# Remodelling a minibinder against a Bacteroidota protein domain

The binder covered a patch of β-strands carrying aromatic and aliphatic side chains, bordered by acidic loops and a short stretch of helix. This surface belonged to a large polyvalent protein associated domain-containing protein from Bacteroidota, of which the sequence may represent a single domain.

Target: METVFVTADEAVERISISLQAHFPETVFAVRLEDPVTEREDICGIDVIWVDGPDRDQVEDLLDGFQGVSWDPKSGNLLSRMHHAVNAQGELVRVVYNIDYIFCDGPVEAFTQN

Starting minibinder, 75 residues: PRTERVEVTVNITDTVLVPDPGGGPRRRERVTVRFTATFPVEYRADGDDAERSLQKEIDREVLKIVRDVRRLLAQ

Backbone model:
């Protein structure tokens, strides 16, 4: 079975497309975090919105793009595999080259109650 | 929502640049840093998915720690 590795830049694009498809009335900011510069193995994505779906709804959708999971037995971060169907109709494994996705929304900036 | 106090141990492996004592080019070194942290976790406890919800929130907190540590290592 073929494994497809998705770069962080491509992951941002795929996340943005998925958010637009599932929540077309919500404006999301999807940002690759500032690189820790000369360190090649740190990739984080922030997803921010003000009005729109509950955080849990967005987090459930974006779980399909998560690149790692924490293994409590070893204490290590392990690559997380996903599955997709390619253009030839074949099942492939997909690994996203991102470490974390953090959702910060909806932001209720002026709730007084 | 329920709150659980959770203790985790996290291994963070990263590549850092270290100074060469002789003044030459900086070297890449792989380091592993081990952290133990305790923190409260708030999660949804409705239905049969409470354990999954808790684990999901633990994963998020662990990943925040990883991000913070990696940023410190990059200084």
């Amino acid at each position: 079975m073929e494994t497809v590795f998705v770069t962080a830049d491509e992951a941002v694009e795929r996340i943005s497309i998925s958010l637009q498809a599932h929540f077309p009335e919500t404006v999301f900011a999807v940002r690759l975090e500032d690189p820790v510069t000369e360190r090649e193995d740190i990739c984080g994505i922030d997803v921010i919105w003000v009005d729109g779906p509950d955080r849990d709804q967005v987090e459930d959708l974006l779980d399909g793009f998560q690149g790692v999971s924490w293994d409590p037995k070893s204490g290590n971060l392990l690559s997380r595999m996903h599955h997709a169907v390619n253009a030839q109709g074949e099942l492939v494994r997909v690994v996203y080259n991102i470490d974390y996705i953090f959702c910060d929304g909806p932001v209720e900036a002026f709730t007084q109650n | 929502p329920r709150t659980e106090r959770v203790e985790v141990t996290v291994n963070i492996t990263d590549t850092v640049l270290v100074p060469d004592p002789g003044g030459g080019p900086r070297r890449r070194e792989r380091v592993t840093v081990r952290f133990t942290a305790t923190f409260p976790v708030e999660y949804r406890a409705d239905g049969d998915d409470a354990e999954r919800s808790l684990q999901k929130e633990i994963d998020r907190e662990v990943l925040k720690i990883v991000r913070d540590v990696r940023r410190l290592l990059a200084q």

The binder's first strand ran beside target W70 and G75, while its helix crossed W70, L77, Y100 and F102. All structures and binding outcomes here were computed, not measured. Each variant was made from, and compared with, the best design up to that point, called the parent sequence. Replacements always refer to binder residues.

## T9V, E57M and R70Y

Together, T9V, E57M and R70Y left the binder likely looser than the parent sequence. Strand residue T9 had made a backbone hydrogen bond to target W70. On the helix, E57 had sat near the like charges of target D56 and E59, and R70 had packed against target I42 and paired with D99. Losing that salt bridge may have hurt, but the variant had no reliable pose and no replacement could be singled out.

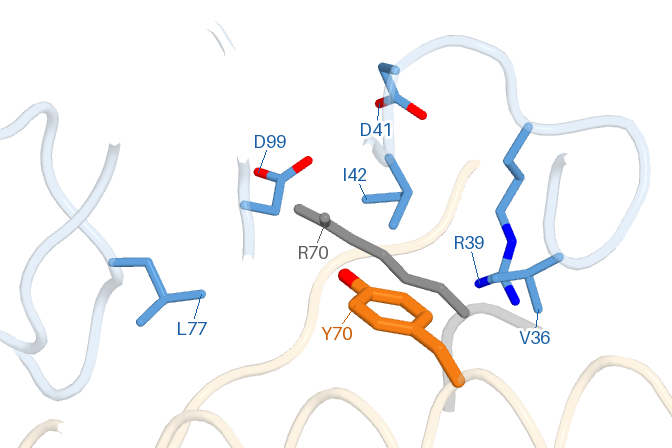
R70Y near target R39, I42 and D99, with the old side chain gray, the new one orange and target residues blue. Dashes in these pictures mark polar contacts in a single prediction; the description keeps to bonds found in a majority of the models.

## L17F, V62S and V66A

With L17F, V62S and V66A, the binder was predicted to bind less strongly. Strand residue L17 had rested against target E38, and the helix valines had covered target W70 and L77. Serine and alanine offer less nonpolar surface, a plausible cost, although the model could not place this variant with confidence.

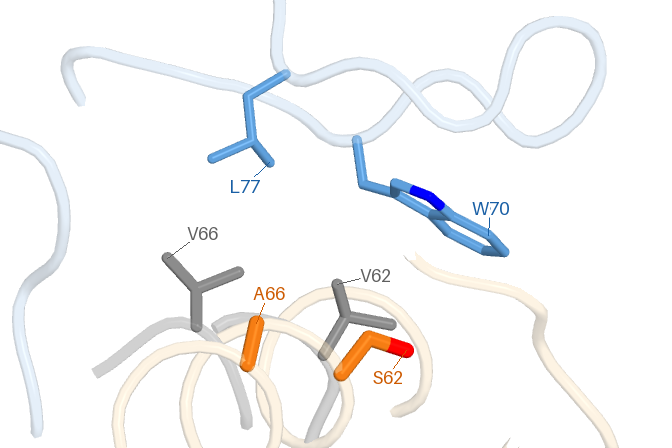
V62S and V66A beside target W70 and L77, with the variant laid onto the earlier design's pose.

## N11T, D14S and K64R

N11T, D14S and K64R made the modelled binder about as sticky as before. On the first strand, N11 had hydrogen-bonded to target S74, G75 and N76, and D14 had paired with target R39. Helix residue K64 had lain against target F102. The new pose was too uncertain to show what became of these contacts.

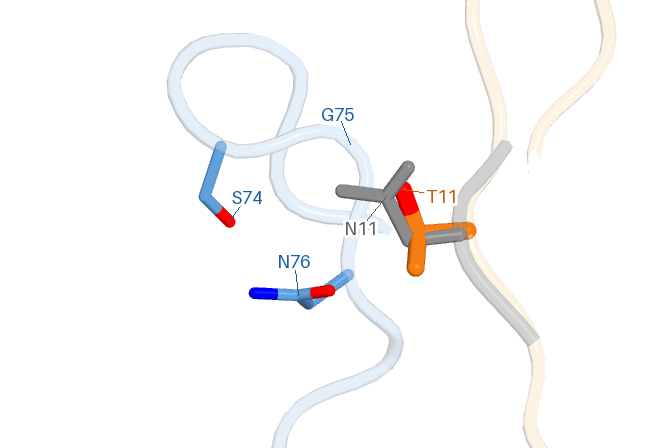
N11T beside target S74, G75 and N76.

## N11P

Following N11P, the target was predicted to be bound worse than by the parent sequence. Proline lacks an amide hydrogen and distorts strands, so it may have disrupted N11's backbone pairing with target G75. No dependable pose was available to check this.

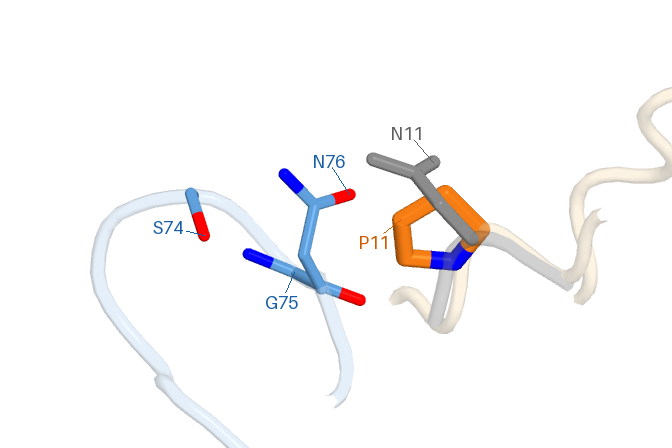
N11P laid onto the earlier design's pose, beside target S74, G75 and N76.

## L63F

With L63F engineered into the helix, the binder became a far tighter predicted partner. Leucine had reached only target Y100 and F102. Phenylalanine kept those contacts and extended to V68, S69, W70 and L77, suggesting that its broad ring filled a hydrophobic site that leucine had left partly empty. Elsewhere, binder V10 met target L77, T15 made a backbone hydrogen bond to target R39, and R52 paired with target D60. This variant became the parent sequence.

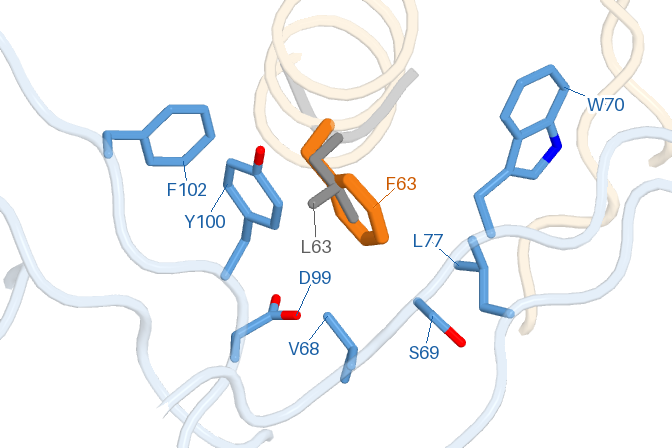
L63F among target V68, S69, W70, L77, Y100 and F102.

## F63Q

The computed verdict on F63Q was strongly detrimental. Glutamine retreated to target Y100 and F102, much as leucine had, and the salt bridges from binder K56 to target E59 and binder R60 to target D104 disappeared. A flexible, polar side chain was presumably a poor substitute for the ring, so F63 stayed.

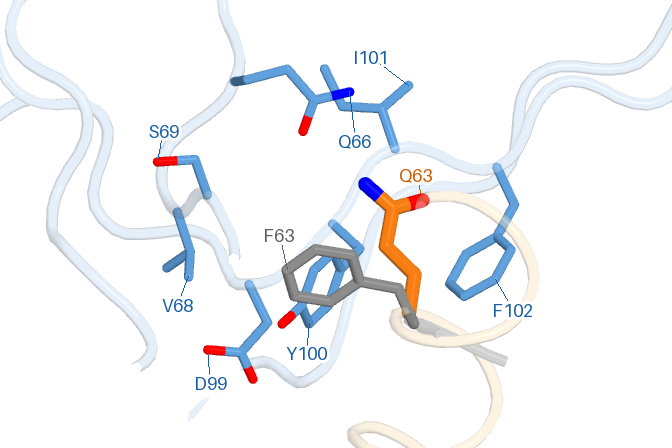
F63Q near target V68, S69, Y100 and F102.

## Q55E

Q55E left predicted binding on par with the parent sequence and was not kept. This helix glutamine had only grazed target W70, and glutamate made no lasting contact, so there was apparently little to lose.

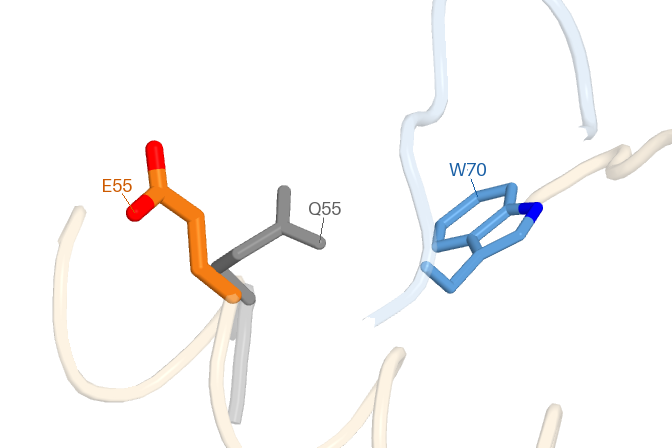
Q55E near target W70.

## R67H

Edited by R67H, the binder was expected to bind less strongly. The helix arginine had formed salt bridges with target E33 and D46 while lying against F102. Histidine kept the packing and hydrogen-bonded to E33 and D99, but being shorter and mostly uncharged, it probably served this acidic cluster less well.

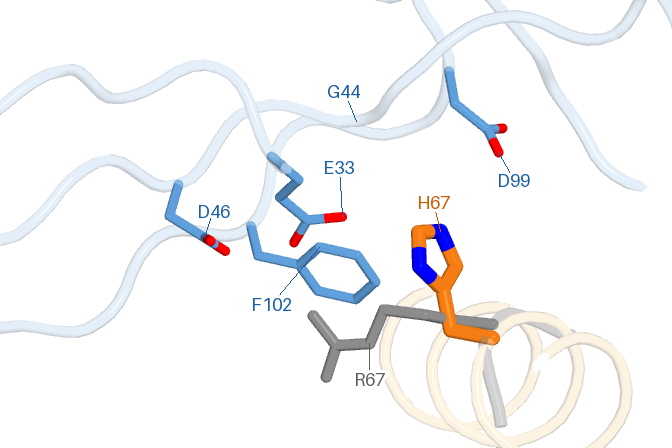
R67H among target E33, D46, D99 and F102.

## D59E

D59E rendered the binder stickier toward the target in the prediction. On the helix, aspartate had scarcely reached target W70 and Y100. Glutamate packed against S69 and Y100 and hydrogen-bonded to the W70 backbone, suggesting that the extra methylene brought its carboxylate within range. Although binder K56 lost contacts with target D56 and E59, the replacement was carried forward.

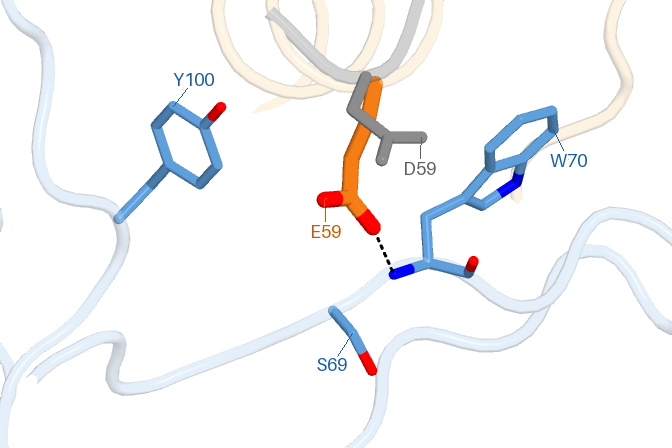
D59E beside target S69, W70 and Y100.

## V31R

After V31R, the target was predicted to be bound about as well as before. Neither side chain at this second-strand position engaged the target consistently, and valine was retained.

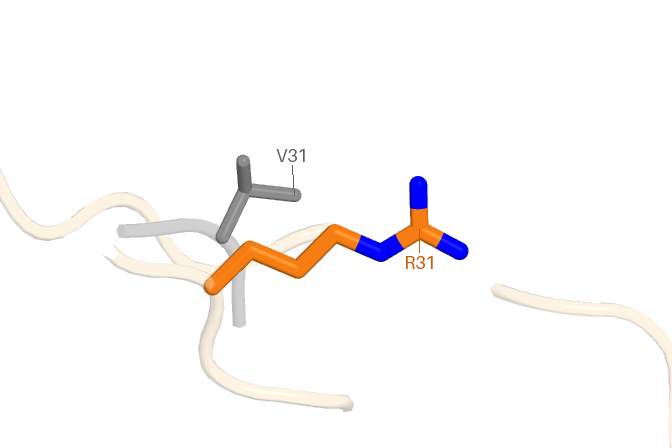
V31R, with no target residue close enough to be drawn.

## L17A

Carrying L17A, the binder was an essentially unchanged partner in the model. Leucine's packing against target E38 shrank to a glancing touch, so that side-chain contact seemed to contribute little. The parent sequence stood.

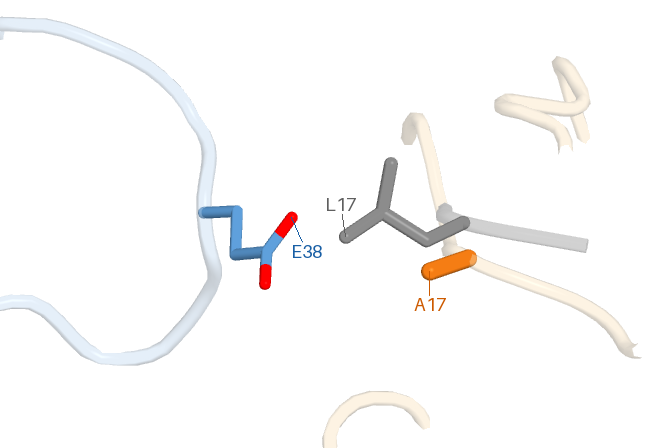
L17A beside target E38.

## R28A

R28A was predicted to be inconsequential and was not adopted. This second-strand arginine had paired with target E40 in the starting design, but had no persistent contact in the parent sequence, and alanine made none either.

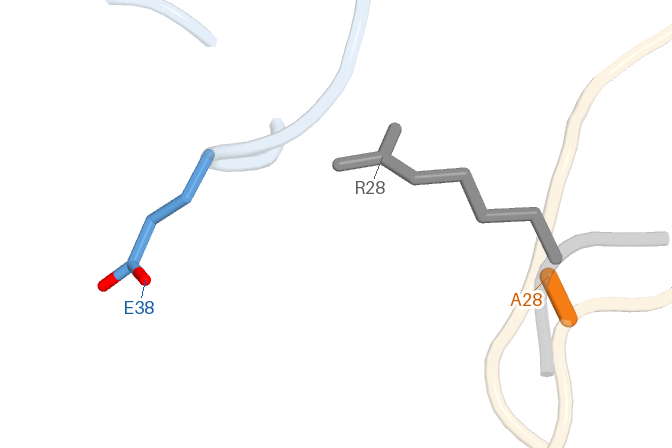
R28A near target E38.

## V10I, E59K and F63L

Combining V10I, E59K and F63L left the binder likely far looser than the parent sequence. Isoleucine lost V10's packing on target L77, lysine lost the hydrogen bond to the target W70 backbone, and leucine again reached only target Y100 and F102. Binder R67 also let go of target D46. The earlier single replacements made positions 63 and 59 the main suspects, though their shares could not be separated.

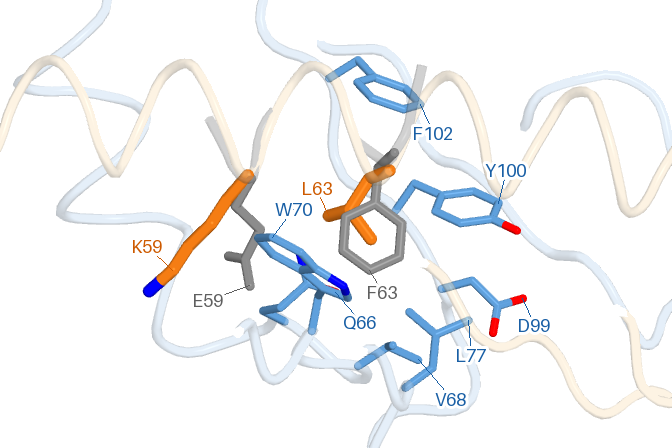
F63L and E59K near target V68, W70, L77, Y100 and F102.

## K56R, E59L and R70H

With K56R, E59L and R70H on its helix, the binder was predicted to bind less strongly. R56 preserved the salt bridge to target D60. L59 packed on target W70 but could not hydrogen-bond through its side chain, and H70 gave up the salt bridge to target D99 while contacting R39 and I42. The unchanged F63 also lost target S69, W70 and L77, so the combination may have unseated the ring.

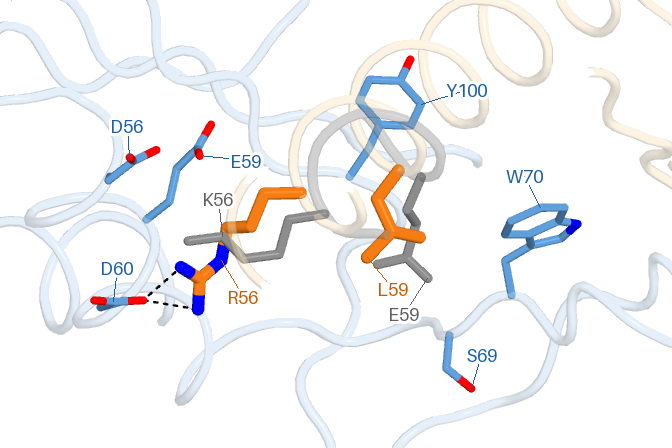
K56R and E59L near target D56, E59, D60, S69, W70 and Y100.

## N11T, Q55M and L73D

N11T, Q55M and L73D together made the modelled binder stickier. T11 kept the backbone pairing with target G75 but shed asparagine's other contacts. Helix positions 55 and 73 had made no lasting contact; now M55 packed against target P72, a good nonpolar match, and D73 formed a salt bridge with target R39.

Binder V16 also settled against target R39, L17 paired backbones with target E38, and R34 hydrogen-bonded to the target S74 backbone. These gains apparently outweighed losses that included binder R70's salt bridge to target D99. No replacement could be credited alone, and all three entered the parent sequence.

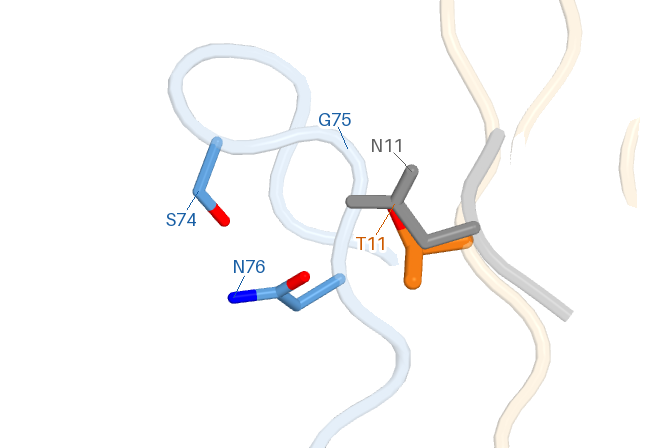
N11T beside target S74, G75 and N76.

## V10M

Following V10M, the target was predicted to be bound worse. Both side chains only brushed target W70 and G75, which did not explain the result. Further along the strand, however, binder V16 lost target R39 and L17 lost its backbone pairing with target E38, so the longer methionine may have shifted the strand.

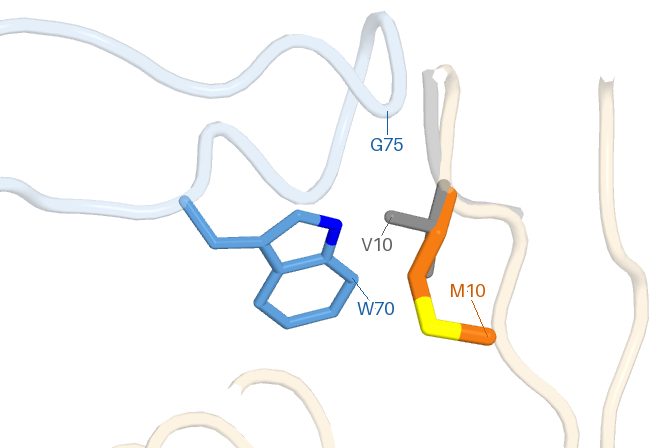
V10M near target W70 and G75.

## E42T

With E42T in its second strand, the binder remained a comparable predicted partner. Neither residue held a contact with the target, and changes around binder K56, E59, R67 and R70 had no evident net effect. The replacement was not kept.

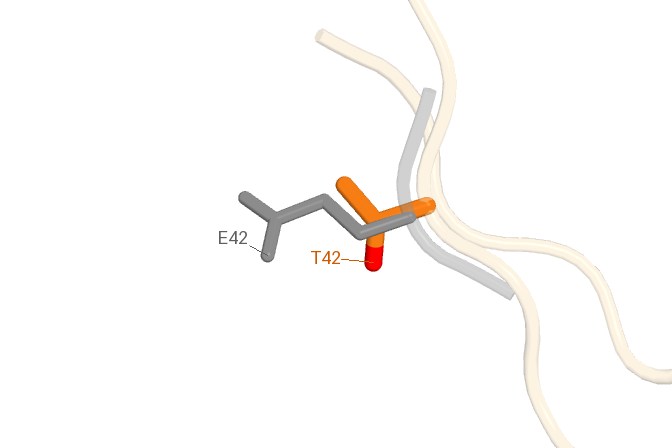
E42T, with no target residue close enough to be drawn.

## The final design

The best design carried N11T, Q55M, D59E, F63 from the L63F replacement, and L73D. It was predicted to bind far better than the start, with a confidently modelled interface.

Final sequence: PRTERVEVTVTITDTVLVPDPGGGPRRRERVTVRFTATFPVEYRADGDDAERSLMKEIEREVFKIVRDVRRLDAQ

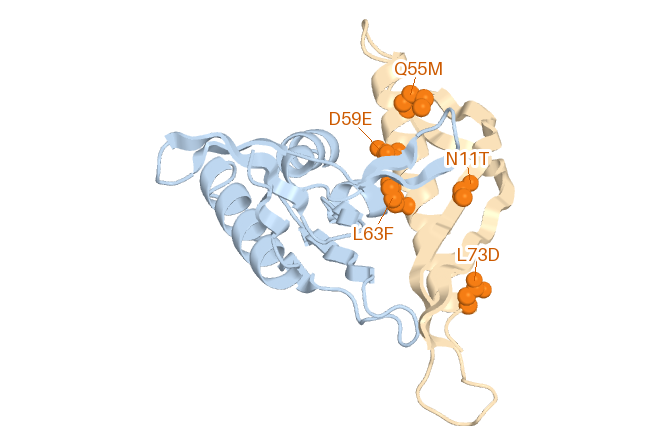
The final complex, with the target pale blue, the binder pale orange and side chains differing from the start as orange spheres.

## What this target wants

Above all, the predictions favored an aromatic ring at binder position 63, spanning target V68, W70, L77, Y100 and F102, with nonpolar neighbours such as V62 and V66. They favored glutamate at binder position 59, reaching the target W70 backbone, and arginine at 67, pairing with target E33 and D46. At the margins they favored, as a group, T11 against target G75, M55 against target P72 and D73 against target R39.

They disfavored leucine or glutamine at binder position 63, histidine at 67, and proline at 11 or methionine at 10 in the strand that pairs with the target. The replacements tried at binder positions 17, 28, 31 and 42 on their own made little predicted difference.